Researcher: A phenylalanine stands out midway along a strikingly hydrophobic helix in our target, an OTU domain-containing protein from Theileria annulata.

Target sequence: MNFYKDEQIFLIFIFNFFVEVDVGKQEYEQLQDKLKELGLKIHDIQPDGNCLFKSIEHQLKYYSENGYNLPKYNYMELRRLIVDHLKSNQNEYESFLAVNNTSDSPSINYLTYCENMLKDGEWGSELEIIVLTKLLNCNIKIHNSYNTIEYNSPNNSGATLNISYHKHQYLLGEHYNSIIPI

Starting minibinder: MSNFSEDYNPEMQKVIKKLAKAVREYVEEEIKSGKLSEDFSPKEAVKFMKKKLKELIDELDDEELVKELEEILKDPEKLQEFLVAVFMELAK

Modelled complex:
């Protein structure tokens, strides 16, 4: 009977769980410190599967209230705008989904992808960020604990929206937050 | 090391202990069968615990306790704190 070995494996399993929780805390604190040096802070967004779109909604509200000519779309209106654009431009974006899909199965049907993206709680991805820079005529800067990625509008927009990406903040998945000045 | 289960009322502590027992049994079965994935992640553990918590809620007839647990299930931050308390109970 290998009861002693089974207990050791079990204890390693417990330890690894707590390590993963600590990684998420360290990631958040490192990003918070990085942003503080830039005069910025995280505004936490509800982790409900809508976090990308709610982060953009919060950014649009912030800039609109601070004198920028940006629309005040809510998160479901953002989904609708994106999906309408994707449906109207299938030839442009269909191959992007194939490239961004890591599954070896046939790519998700493009129209099925669009219908799923309209659902409350469906996670957004890089494609939706790229489309939003076009639709909103804005840049979107994504901050994480170790780098920053910027998606630029086709035009010279005056606004750059700031959101954060968190791989480990929540155990159930990736997360986005909004970023505002201190 | 703090003991997160003591941060909950006694009825919630009973749920934490039941869930901890269920998780231990699940993990022991995976070890025995050799099915423990080399890619086993906190996400898989969270999925199992969330499913098991829903099953436990269906067995409860305490309206206030059910309401508290359903609020935890709806809020991923509260759920993560609750599951940390479950894992602290496992470590005992």

How do they meet?

Modeller: That residue is the target's F13, which lines the helix with F10, I14, F17 and F18. The binder covers this face and reaches target loops at P47 and Y170 to L172. All structures here are modelled, so every effect on binding is a prediction, not a measurement. Each step is compared with the baseline, the best design so far.

Researcher: The first binder mutation is L83G, in helix 4, where leucine only grazes the target's F17. What happens?

Modeller: Predicted binding is essentially unchanged, so the baseline stays. Glycine also grazes F17, and binder P42 gains contact with F13. The leucine seems to contribute little here.

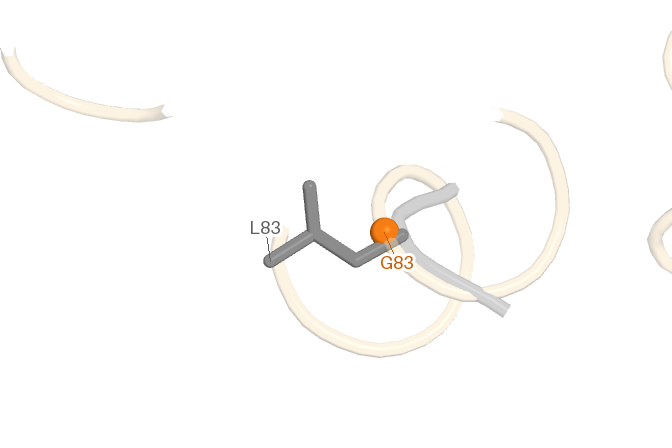
L83G, with no target residue near enough to draw; close-ups show old side chains in gray, new ones in orange and target residues in blue. The close-ups each come from a single predicted structure, whose polar contacts are dashed; only those that persist from model to model count as bonds in the text.

Researcher: What about A22E with Q80A? A22, in helix 1, has no consistent target contact, while Q80, in helix 4, rests against the target's L171.

Modeller: The pair is predicted to bind far worse. No reliable bound arrangement emerges, and this step cannot separate the two mutations.

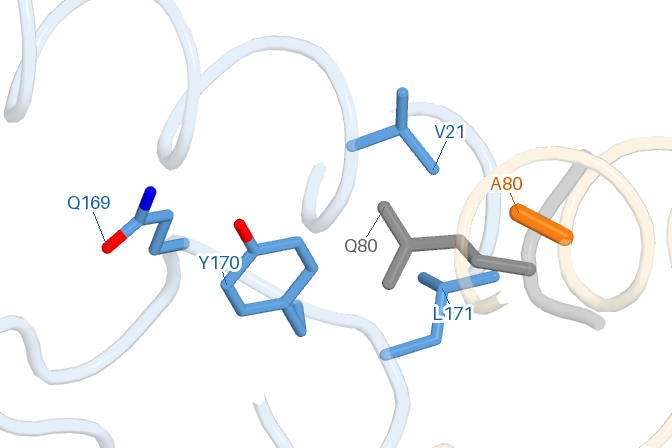
Q80A beside target residues V21, Q169, Y170 and L171.

Researcher: And Q80V alone, at that L171 contact?

Modeller: Predicted binding is sharply reduced, again without a dependable placement. Valine may lack the reach or polar tip that glutamine offers this loop.

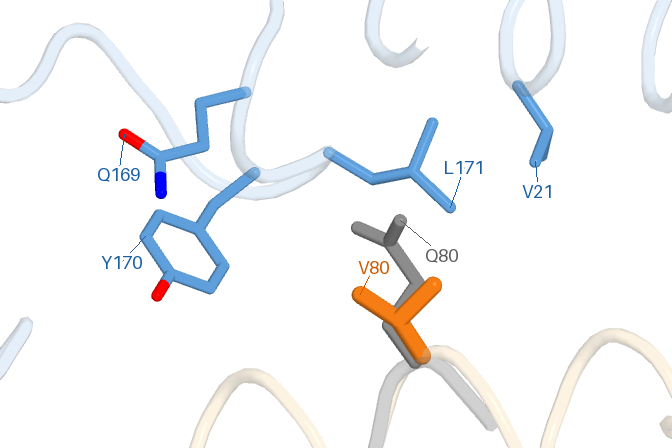
Q80V laid onto the earlier design's pose, with target V21, Q169, Y170 and L171.

Researcher: In helix 1, R24 forms a salt bridge with the target's E7 and lies against F10. How does R24F fare?

Modeller: It is predicted to diminish binding. Phenylalanine keeps the F10 contact but cannot pair with E7's negative charge, which probably accounts for the loss.

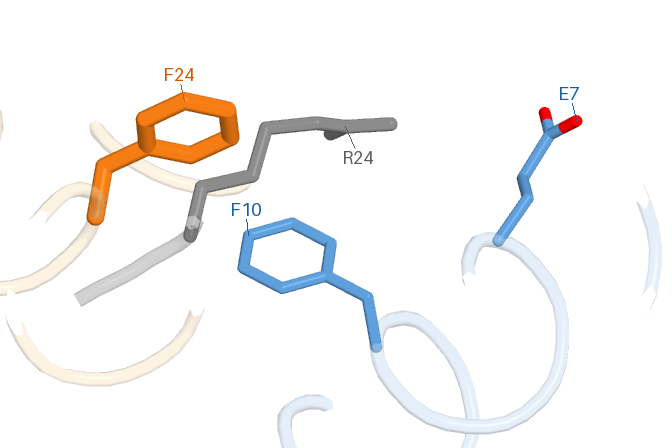
R24F with target residues E7 and F10.

Researcher: Suppose R24A and Q80R come together, changing the residues that meet E7, F10 and L171?

Modeller: That is strongly disfavored by the calculation, and the binder's position becomes uncertain. Removing the salt bridge or putting a long, charged side chain beside L171 could each hurt.

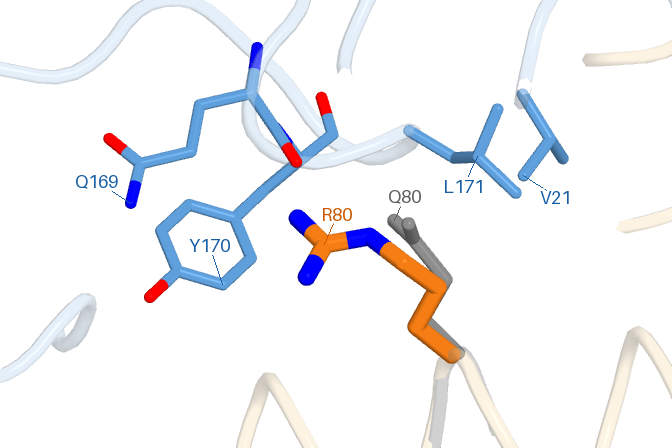
Q80R laid onto the earlier design's pose, with target V21, Q169, Y170 and L171.

Researcher: F87, in helix 4, nestles among the target's F13, I14, F17 and F18. What does F87I do?

Modeller: Predicted binding is about the same, and the mutation is not kept. Isoleucine reaches the same partners, suggesting that an aromatic ring is not essential.

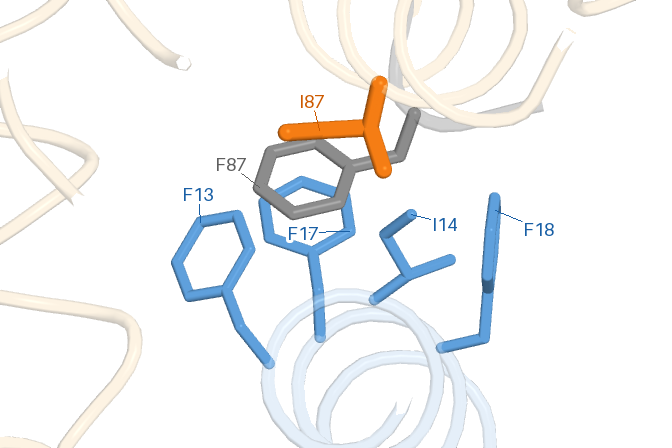
F87I among target residues F13, I14, F17 and F18.

Researcher: A turn further along, L90 touches the target's F10 and I14. What about L90R?

Modeller: By the model, it is much less likely to bind. There is no trustworthy complex to inspect, but burying a charge against those nonpolar side chains would plausibly be costly.

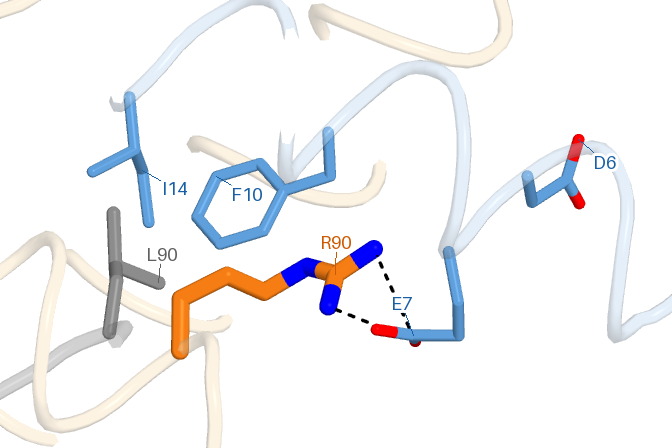
L90R with target residues D6, E7, F10 and I14.

Researcher: How does Q80L do in place of the glutamine against L171?

Modeller: It is predicted to bind worse, and its placement is unresolved. Leucine is near glutamine's size and costs less than valine, so reach may help, while hydrophobic bulk apparently cannot replace the amide.

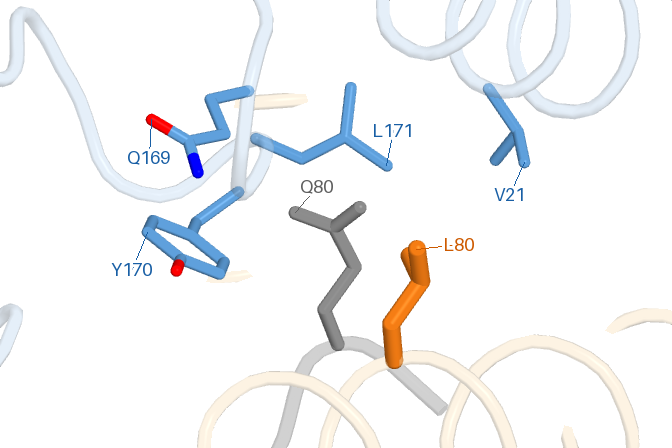
Q80L beside target residues V21, Q169, Y170 and L171.

Researcher: And F87L, where the ring meets F13, I14, F17 and F18?

Modeller: Predicted binding is reduced, with no clear docking arrangement. Since isoleucine is tolerated, side-chain shape may matter, though there are no contacts to explain the difference.

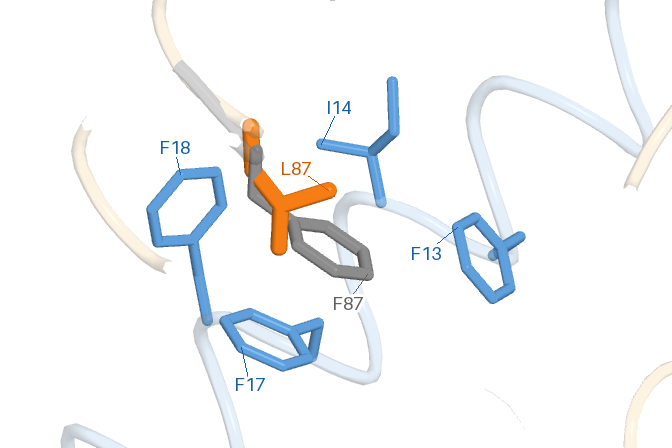
F87L with target residues F13, I14, F17 and F18.

Researcher: What if L90S replaces the leucine lying on F10 and I14?

Modeller: The calculation disfavors it, so the starting design remains the baseline. Serine only skims both residues, and the target's F18 loses binder F87 while gaining V84. A small polar group probably suits this oily patch poorly.

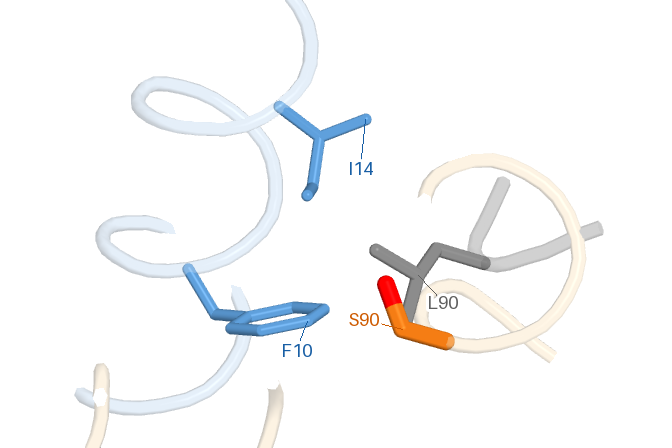
L90S with target residues F10 and I14.

Researcher: Next come P76A and F87M together. P76, at the start of helix 4, touches the target's P47 and Y170, and F87 meets F13, I14, F17 and F18.

Modeller: The pair is predicted to boost binding and becomes the baseline. Both positions keep their partners, and binder V23 gains contact with F13. Flexible methionine may fit the cluster more easily, or alanine may let the helix settle against the loops, but neither mutation can be credited alone.

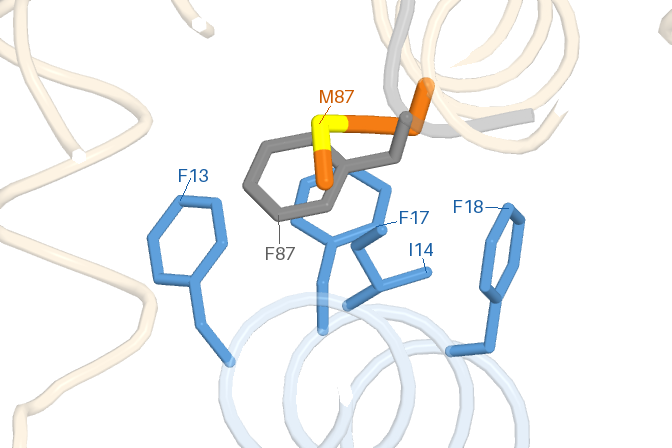
F87M among target residues F13, I14, F17 and F18.

Researcher: On that baseline, what about L36E with L90A? L36 sits in a loop against the target's I9, and L90 covers F10 and I14.

Modeller: Predicted binding is roughly unchanged, and neither is carried forward. E36 forms a salt bridge with the target's K5, while A90 just brushes F10. Binder S37, F40 and V84 pick up I12, I9 and F18 respectively, and I31 loses F10. Gains may offset losses, so L90A is not necessarily harmless alone.

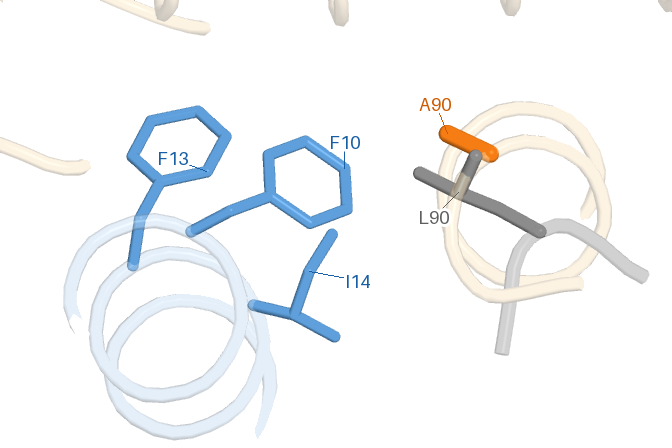
L90A with target residues F10, F13 and I14.

Researcher: A45, in helix 2, rests on the target's F13. What follows from A45Q?

Modeller: Predicted binding is improved, and the mutation joins the baseline. Glutamine still touches F13 and adds a hydrogen bond to its backbone, a likely source of the gain. Elsewhere, binder D75 hydrogen-bonds to the target's Q46 and meets P47, binder V84 gains F18, and I31 loses F10, so the effect may not be purely local.

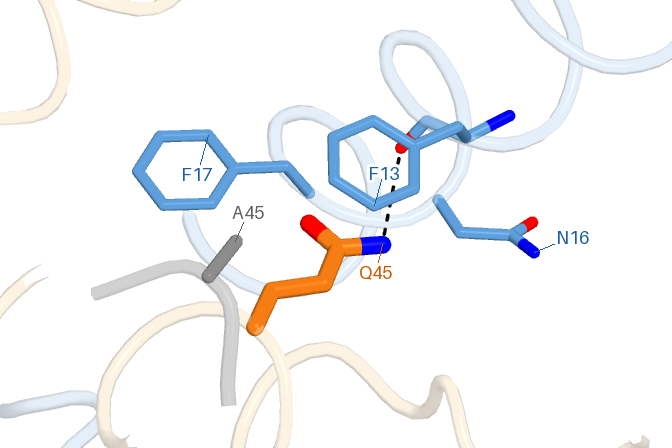
A45Q with target residues F13, N16 and F17.

Researcher: V84, in helix 4, now contacts the target's F17 and F18. How does V84S fare?

Modeller: It is predicted to bind better and is kept. Serine retains F18 but gives up F17. A smaller side chain might ease crowding, though the contacts do not explain the improvement.

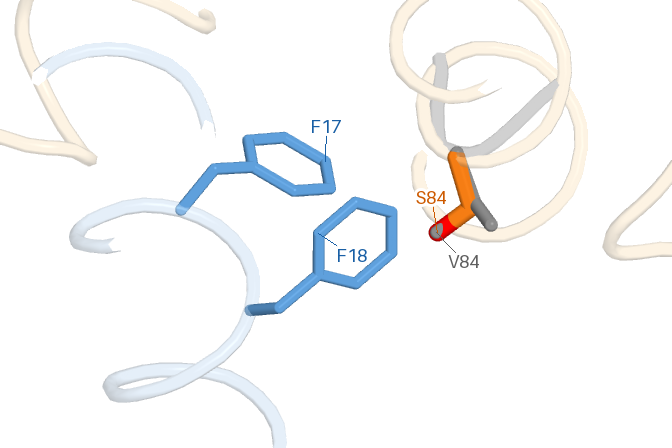
V84S with target residues F17 and F18.

Researcher: And E77D, in helix 4, where glutamate lies against the target's Y170?

Modeller: Predicted binding is greatly reduced, so E77 stays. Aspartate hardly reaches Y170, binder D75 loses Q46 and P47, and A76 loses a backbone hydrogen bond to P47. The charge is the same, so the shorter side chain probably unsettles this group of loop contacts.

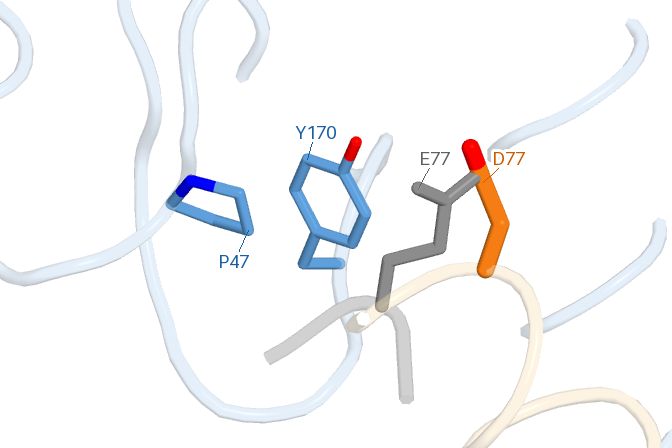
E77D with target residues P47 and Y170.

Researcher: Which design is best overall?

Modeller: The one carrying A45Q, P76A, V84S and F87M. It is predicted to bind far better than the start, with a confidently modelled interface.

Final sequence: MSNFSEDYNPEMQKVIKKLAKAVREYVEEEIKSGKLSEDFSPKEQVKFMKKKLKELIDELDDEELVKELEEILKDAEKLQEFLSAVMMELAK

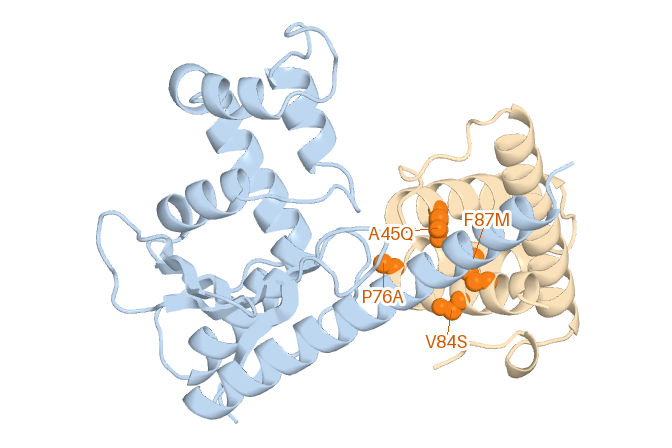
The final complex, with the target in pale blue, the binder in pale orange and side chains that differ from the start as orange spheres.

Researcher: So what does this target want from a binder?

Modeller: The predictions favor nonpolar cover for the target helix, supplied by binder V23, V27, I31, F40, M87, M88 and L90. Methionine, phenylalanine or isoleucine suits position 87. Beside that cover, they favor arginine at 24, serine at 84, and glutamine at 45 to reach F13's backbone.

At the target loops, they favor glutamate at binder position 77 against Y170, with D75 and A76 holding Q46 and P47. Position 80 does best as glutamine, which in the final model hydrogen-bonds to L171's backbone, something valine and leucine side chains cannot do.

They argue against replacing Q80, shortening E77, or placing phenylalanine at 24, leucine at 87, or arginine or serine at 90.